# Substitutions in a nanobody against the phosphocarrier protein HPr

HPr is a small bacterial protein that relays a phosphoryl group during sugar uptake. The site studied here comprised a methionine-rich helix, a neighbouring strand and loops, and the start of another helix. Nothing here was measured: all structures and outcomes were predicted.

Target sequence: MIETKIKIINKLGLHARASAKFVSTTSRFQSHIEVIKDSQTVNGKSIMGVMMLAANKGCELTLRIEGPDEVEMEKAVVDLINNCFGEPE

Starting nanobody: QLQLVESGGGLVQAGGSLRLSCTASGSFGLIGWFRQGPGKEREFVAYIKRKSGPPYYADSVKGRFTISRDNAKNTLYLQMNSLKSEDTAVYYCAADSDSEGEIDVWGKGTRVTVSS

Computed backbone of the complex, before any changes:
Amino acid sequence: MIETKIKIINKLGLHARASAKFVSTTSRFQSHIEVIKDSQTVNGKSIMGVMMLAANKGCELTLRIEGPDEVEMEKAVVDLINNCFGEPE
Amino acid sequence: QLQLVESGGGLVQAGGSLRLSCTASGSFGLIGWFRQGPGKEREFVAYIKRKSGPPYYADSVKGRFTISRDNAKNTLYLQMNSLKSEDTAVYYCAADSDSEGEIDVWGKGTRVTVSS
């Protein structure tokens, strides 16, 4: 199991398009992922769950990843977030 | 399989009220309301956990909308007060499913139009 903290850095945060890219990324892996903001925990493969976090720029998330490809999943998700979900800002 | 059916949408004047219902035909963990206005992305409105816990609201509706549930009827409600033209949208009920292969389940939506 991997537990990692990461900050949202894109202008719009986890709005619908970013949430869709997040879930399309996590869904490529066999591992389970939970996304934690404050005291709220959601399934990181659920677009409605990820959107319900309402995570804005500057929010810190905790990623809890467990499974056979957890290292690869964590790298892909971290890279996506740090690349602003592919958004220019 | 989980199915969600929304109802209660309609035309209402600004400042008015409307109550949406969502009836679920199965098990779920989280359930909530989303909406998509003309030319906008779908956005979160409110959610509540199936068993217990406080409701959660988007900042844009906090204080005006109230989410509640009737577990005996497996029904979720959204009471919308002090409606504004920017609340005009198709409102969707959505839940995470317990069933394998159905992570997200969405209703067909119910249209709410707020006129001035």

Numbering runs sequentially along each chain, not by an antibody scheme. Target residues are labelled HPr, and all others belong to the binder.

In the starting model, Phe34, Phe44, Tyr47, Ala94, Asp96 and Trp106 gathered around the patch formed by HPr Met48, Met51 and Met52. At its edges, Asp104 hydrogen-bonded to HPr Ser46, Tyr47 to HPr Gln40, and Glu41 to HPr His15. Each mutant was built from and compared with the best design so far, the incumbent.

## Mutant 1: Ala95→Ile, Ile103→Ala, Asp104→Ile

Ala95→Ile with Ile103→Ala and Asp104→Ile: a far worse predicted binder. Asp104 had hydrogen-bonded to HPr Ser46 and the backbone of HPr Ile47, Ile103 had rested against HPr Lys45 and Ser46, and Ala95 had grazed HPr Met48. The mutant could not be placed reliably. A carboxylate suits the exposed amides at the start of a helix, so its removal was a plausible cause, though not an isolated one.

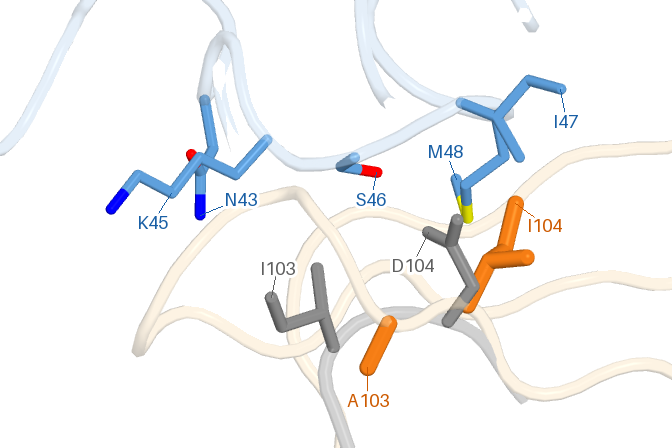
Asp104→Ile and Ile103→Ala overlaid on the earlier pose near HPr Lys45, Ser46, Ile47 and Met48, with old side chains gray, new ones orange and target residues blue. Only one of the repeated predictions is pictured each time, with dashes for its possible hydrogen bonds; some don't hold up in repeat predictions, and the text doesn't count them.

## Mutant 2: Leu30→Arg, Asp96→Asn

The outcome of Leu30→Arg with Asp96→Asn was a predicted gain in binding. Leu30 had scarcely reached HPr Val42 and Met48, whereas the longer arginine hydrogen-bonded to the backbone of HPr Thr41 and lay against HPr Met52. Asn96 kept the contact with HPr Met48 while removing a charge beside it. Elsewhere, Glu102 gained a hydrogen bond to HPr Asn43, and Asp104 to the backbone of HPr Met48, although Ile103 left HPr Ser46. Either substitution could have helped, and both were carried forward.

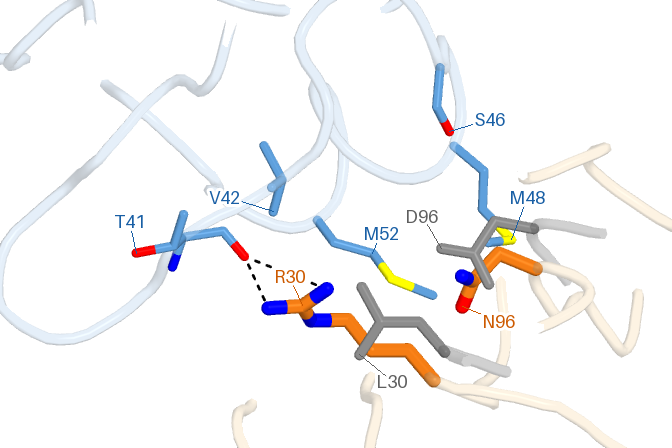
Leu30→Arg and Asp96→Asn with HPr Thr41, Val42, Met48 and Met52.

## Mutant 3: Gly101→Glu, Glu102→Ala

The Gly101→Glu, Glu102→Ala mutant was predicted to be affinity-preserving. Position 101 made no lasting contact in either form. Position 102 gave up its hydrogen bond to HPr Asn43 and settled against HPr Lys45 and Ser46, perhaps an even trade. The incumbent stayed.

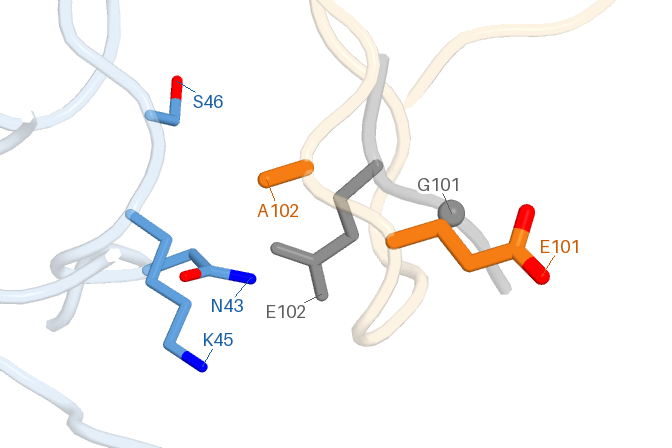
Glu102→Ala and Gly101→Glu with HPr Asn43, Lys45 and Ser46.

## Mutant 4: Lys51→Ser, Gly101→Glu, Glu102→Ala

Lys51→Ser, Gly101→Glu and Glu102→Ala, applied together, yielded a tighter modelled binder. Ala102 again moved from HPr Asn43 to HPr Lys45 and Ser46, while Glu101 brushed HPr Asn43 and the backbone of Glu100 hydrogen-bonded to it. Only Lys51→Ser distinguished this mutant from the previous one, so it tipped the balance in this background. Contacts did not show how, since neither residue at 51 steadily touched HPr. All three substitutions were kept.

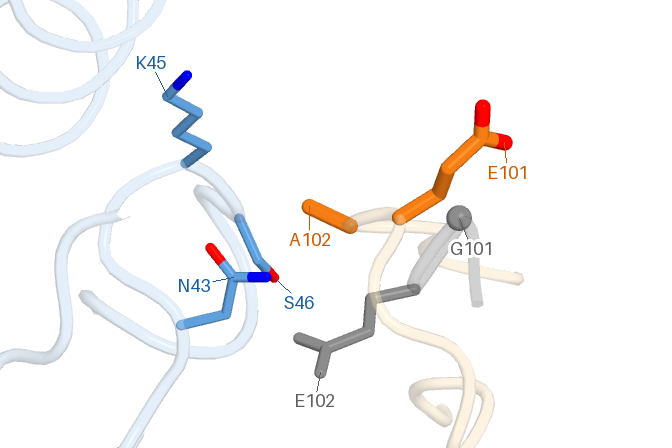
Glu102→Ala and Gly101→Glu in mutant 4, beside HPr Asn43, Lys45 and Ser46.

## Mutant 5: Gly29→Ser, Ser99→Gly

Relative to the incumbent, Gly29→Ser with Ser99→Gly was expected to bind better. Position 29 remained without steady contact, Gly99 came lightly against HPr Asn43, and the backbone hydrogen bond from Glu100 disappeared. These contacts did not explain the gain, though glycine may have allowed a more comfortable loop shape. This mutant became the incumbent.

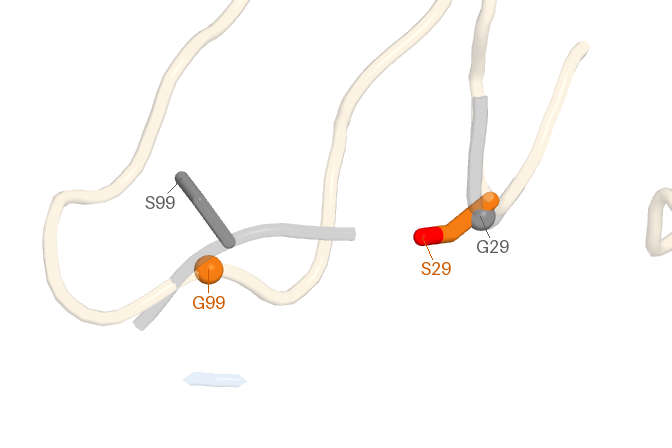
Ser99→Gly and Gly29→Ser, with no target residue near enough to draw.

## Mutant 6: Phe28→Tyr, Glu100→Asp

Phe28→Tyr with Glu100→Asp: a worse binder by prediction. Neither aromatic residue at 28 engaged the target. Shortening Glu100 removed its faint contact with HPr Asn43, and Phe44 lost its packing against HPr Ala54. These small losses may have added up, and the pair was dropped.

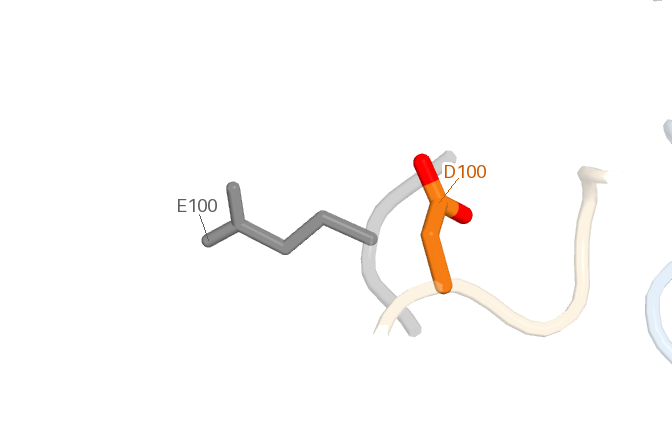
Glu100→Asp, with the old binder overlaid on the new pose and no target residue near enough to draw.

## Mutant 7: Arg30→Gln, Tyr56→Leu, Asn96→Thr

The outcome of Arg30→Gln, Tyr56→Leu and Asn96→Thr was a large loss of predicted binding. In the incumbent, Arg30 bonded to the backbone of HPr Thr41, Tyr56 leaned on HPr Gln40, and Asn96 by now hydrogen-bonded to HPr Ser46 as well as touching HPr Met48. With all three altered, no dependable binding arrangement emerged. Shorter reach at 30 and 56 or branching at 96 could each have contributed.

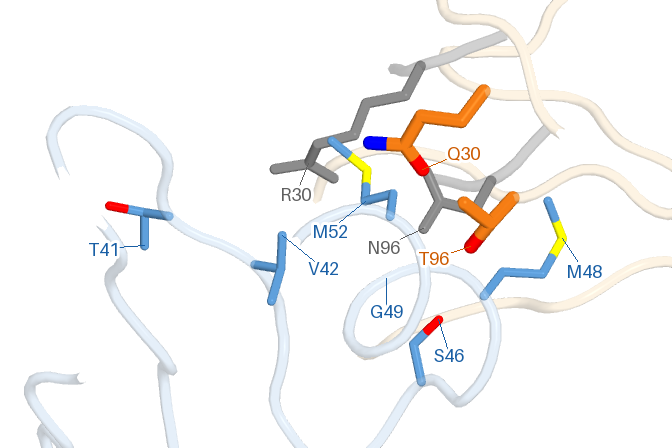
Arg30→Gln and Asn96→Thr with HPr Thr41, Ser46, Met48 and Met52.

## Mutant 8: Ala95→Ile, Asp104→Phe

The Ala95→Ile, Asp104→Phe mutant was computed to be strongly affinity-lowering, and its position on HPr was uncertain. Phenylalanine might seem a good partner for methionine, but its ring could not replace the hydrogen bonds from Asp104 to HPr Ser46 and the backbone of HPr Met48. Extra bulk at 95 may also have hurt.

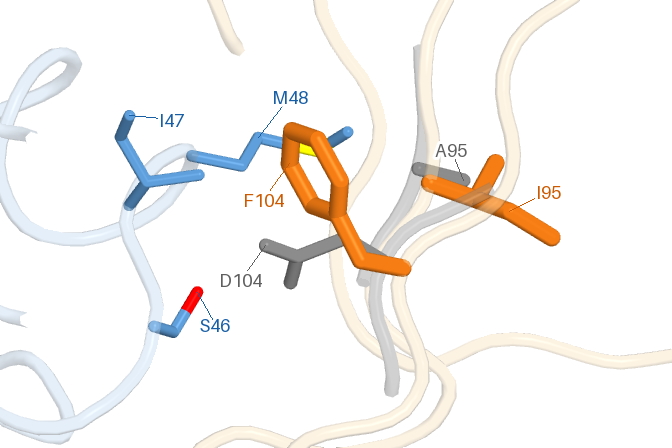
Asp104→Phe and Ala95→Ile overlaid on the earlier pose, with HPr Ser46, Ile47 and Met48.

## Mutant 9: Ser52→Thr, Glu100→Asp, Ala102→Ser

Ser52→Thr, Glu100→Asp and Ala102→Ser, applied to the incumbent, yielded a looser predicted binder. Position 52 had no stable contact before or after, and Asp100 again fell short of HPr Asn43. Ser102 still touched HPr Lys45 but no longer HPr Ser46. A plain methyl group may have fitted better there, although Glu100→Asp was an equally reasonable suspect.

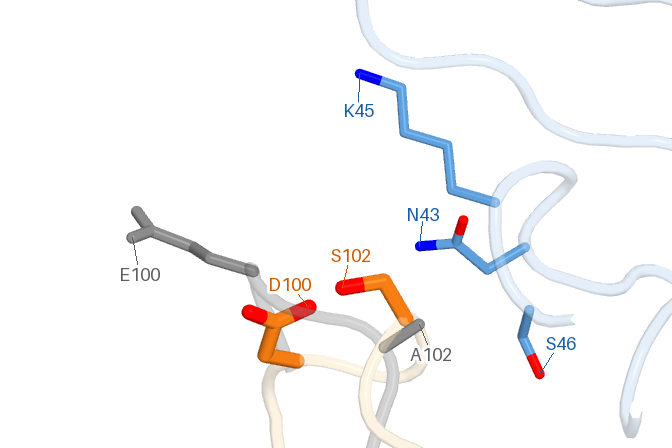
Ala102→Ser and Glu100→Asp with HPr Asn43, Lys45 and Ser46.

## Mutant 10: Ala95→Val, Asn96→Thr

Relative to the incumbent, Ala95→Val with Asn96→Thr was expected to bind far worse. Val95 only skimmed HPr Met48, as alanine had. Thr96 preserved the hydrogen bond to HPr Ser46 but shifted its packing from HPr Met48 to HPr Met52. That modest change hardly explained so large a loss. Both new side chains branch close to the backbone, which may have strained the base of the binding loop.

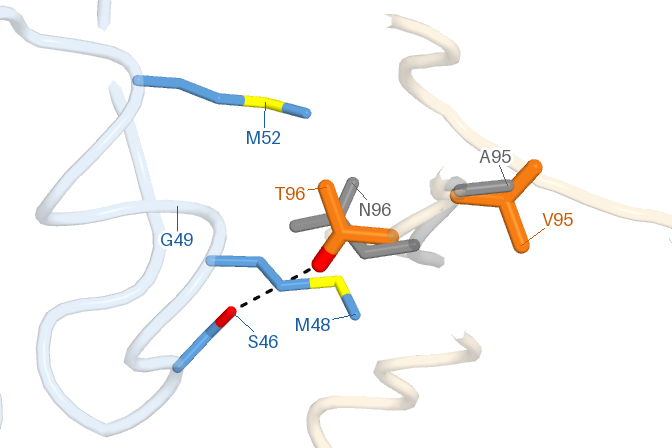
Asn96→Thr and Ala95→Val with HPr Ser46, Met48, Gly49 and Met52.

## Mutant 11: Arg50→Ala, Gly99→Tyr

The Arg50→Ala, Gly99→Tyr mutant was modelled as affinity-preserving. Position 50 stayed out of steady contact. Where glycine had merely grazed HPr Asn43, Tyr99 hydrogen-bonded to HPr Glu34 and Asn43 and lay across HPr Val42 and Asn43. Glu100 also regained its backbone bond to HPr Asn43. The richer interface brought no net benefit, perhaps because losing Arg50 or glycine's flexibility offset it, and neither substitution was kept.

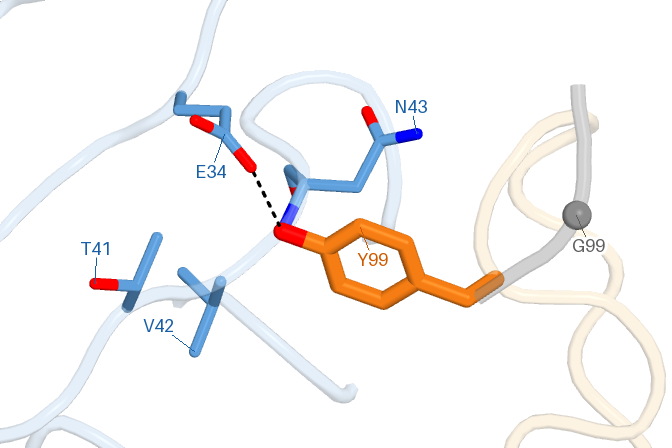
Gly99→Tyr with HPr Glu34, Thr41, Val42 and Asn43.

## Mutant 12: Tyr47→Glu, Asp104→Trp

The outcome of Tyr47→Glu with Asp104→Trp was a steep fall in predicted binding, with no trustworthy placement on the target. Tyr47 had bonded to HPr Gln40 and covered HPr Met52, a poor neighbour for a charged glutamate. Tryptophan put a bulky ring where aspartate had bonded to HPr Ser46 and the helix backbone. Either mismatch might have sufficed.

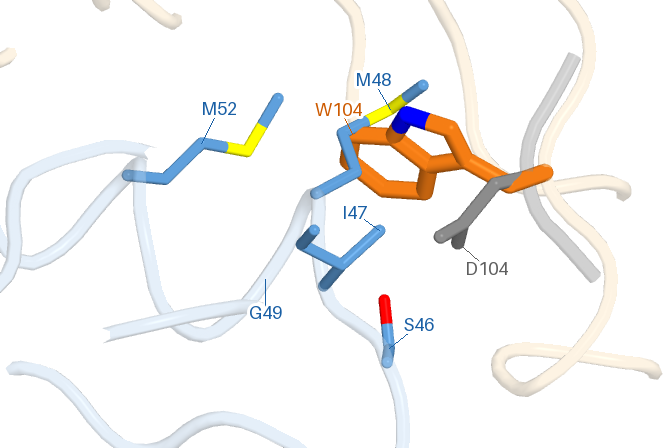
Asp104→Trp overlaid on the earlier pose, with HPr Ser46, Ile47, Met48 and Met52.

## Mutant 13: Asn96→Val, Ala102→Asn

The Asn96→Val, Ala102→Asn mutant was predicted to be sharply affinity-lowering. Valine still met HPr Met48 but had no polar group for HPr Ser46. Asn102 left HPr Lys45 and Ser46 for a glancing contact with HPr Asn43. Both positions thus let go of HPr Ser46, a likely contributor to the loss.

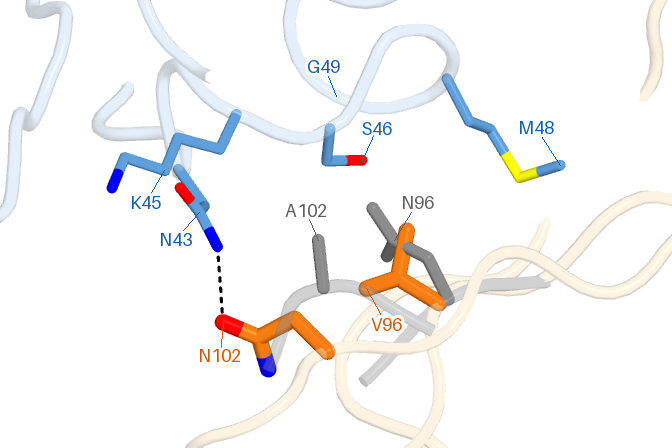
Asn96→Val and Ala102→Asn with HPr Asn43, Lys45, Ser46 and Met48.

## Mutant 14: Tyr47→Met, Glu100→Asp

Tyr47→Met and Glu100→Asp yielded a much looser binder in the computation. Methionine retained contact with HPr Met52 but lost the hydrogen bond to HPr Gln40, and Asp100 lost touch with HPr Asn43. Arg30 also slipped off HPr Val42, and Ala102 off HPr Ser46. A new salt bridge between Glu41 and HPr Arg17 did not compensate. Earlier mutants containing Glu100→Asp had suffered less, suggesting a cost from removing the tyrosine.

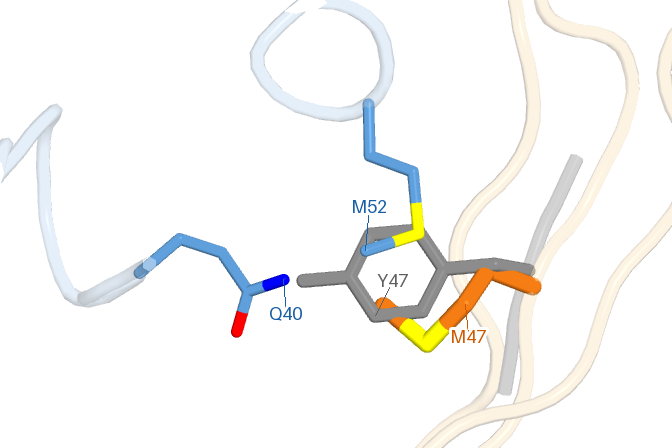
Tyr47→Met with HPr Gln40 and Met52.

## Mutant 15: Tyr47→Ser, Ala95→Met

Against the incumbent, Tyr47→Ser with Ala95→Met was expected to bind much worse. Ser47 touched HPr Met52, but its hydroxyl apparently lacked the reach for HPr Gln40. Arg30 bonded to that glutamine instead and lost contact with HPr Val42. Met95, despite its length, engaged HPr Met48 no more than alanine had, so it may simply have crowded the binder.

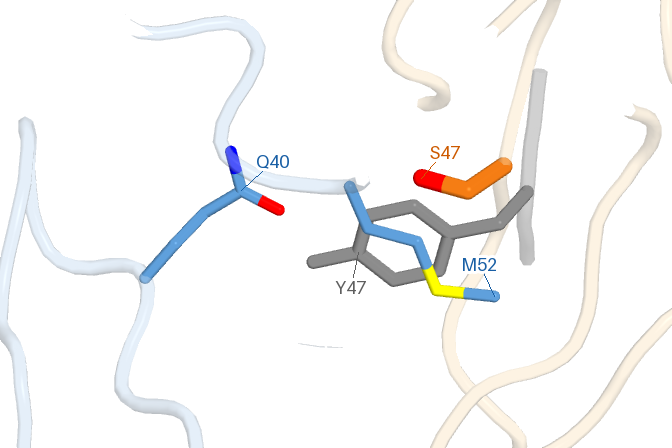
Tyr47→Ser with HPr Gln40 and Met52.

## Mutant 16: Arg30→Tyr, Gly99→Pro

Arg30→Tyr with Gly99→Pro: a far worse predicted binder, in a shifted pose. Tyr30 lay against HPr Met48 and Met51, without arginine's bond to the backbone of HPr Thr41. Pro99 brushed HPr Ala16 and Arg17 instead of HPr Asn43. Hydrogen bonds from Glu41 to HPr His15 and from Asn96 to HPr Ser46 vanished, as did the contact of Phe44 with HPr Ala54. Either the new aromatic ring or a stiffened loop could have displaced the binder.

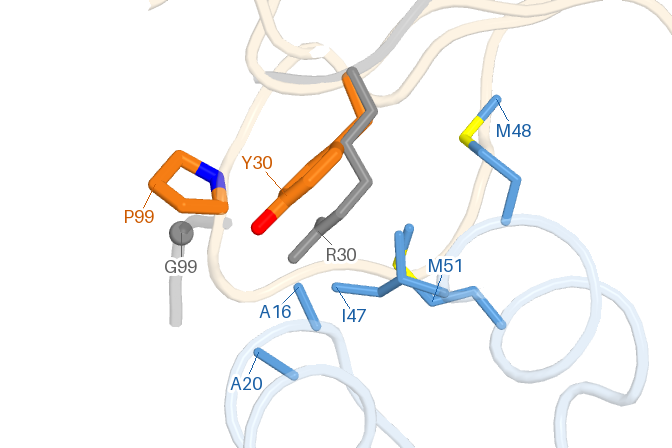
Arg30→Tyr and Gly99→Pro near HPr Ala16, Ile47, Met48 and Met51, with the old binder overlaid on the new pose.

## The resulting design

Mutant 5 was the best overall, predicted to bind far better than the starting nanobody. It carried Gly29→Ser, Leu30→Arg, Lys51→Ser, Asp96→Asn, Ser99→Gly, Gly101→Glu and Glu102→Ala.

Final sequence: QLQLVESGGGLVQAGGSLRLSCTASGSFSRIGWFRQGPGKEREFVAYIKRSSGPPYYADSVKGRFTISRDNAKNTLYLQMNSLKSEDTAVYYCAANSDGEEAIDVWGKGTRVTVSS

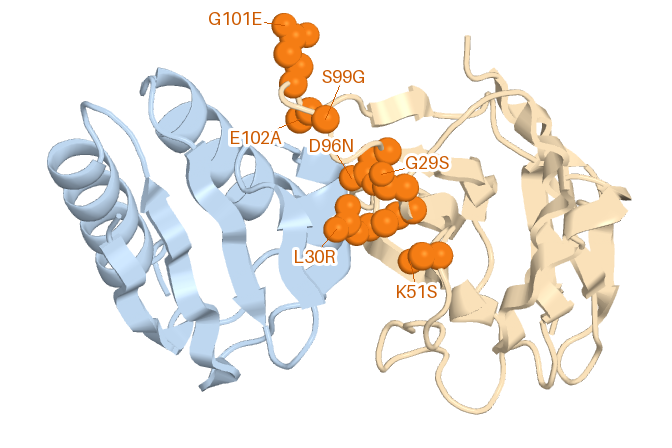
The final complex, with HPr pale blue, the nanobody pale orange and side chains that differ from the start as orange spheres.

## What HPr wanted from a binder

The predictions favored a hydrophobic centre, with Phe34, Phe44, Ala94 and Trp106 covering the HPr methionines, and Tyr56 and Glu41 meeting HPr Gln40 and His15, respectively, at the rim. These positions were never varied, so their roles rested on modelled contacts alone.

Among the varied positions, the favored side chains combined methionine packing with a hydrogen bond: a long arginine at 30 for the HPr Thr41 backbone, tyrosine at 47 for HPr Gln40, and compact, polar Asn96 and Asp104 for HPr Ser46. Small residues at 51, 99 and 102 accompanied the gains, although extra contacts from a tyrosine at 99 were tolerated.

The predictions disfavored mutants with hydrophobic residues at 104, anything larger than alanine at 95, valine or threonine at 96, aspartate at 100, or replacements for Arg30 or Tyr47. Those substitutions always came with others, so the warnings reflected recurring patterns rather than isolated effects.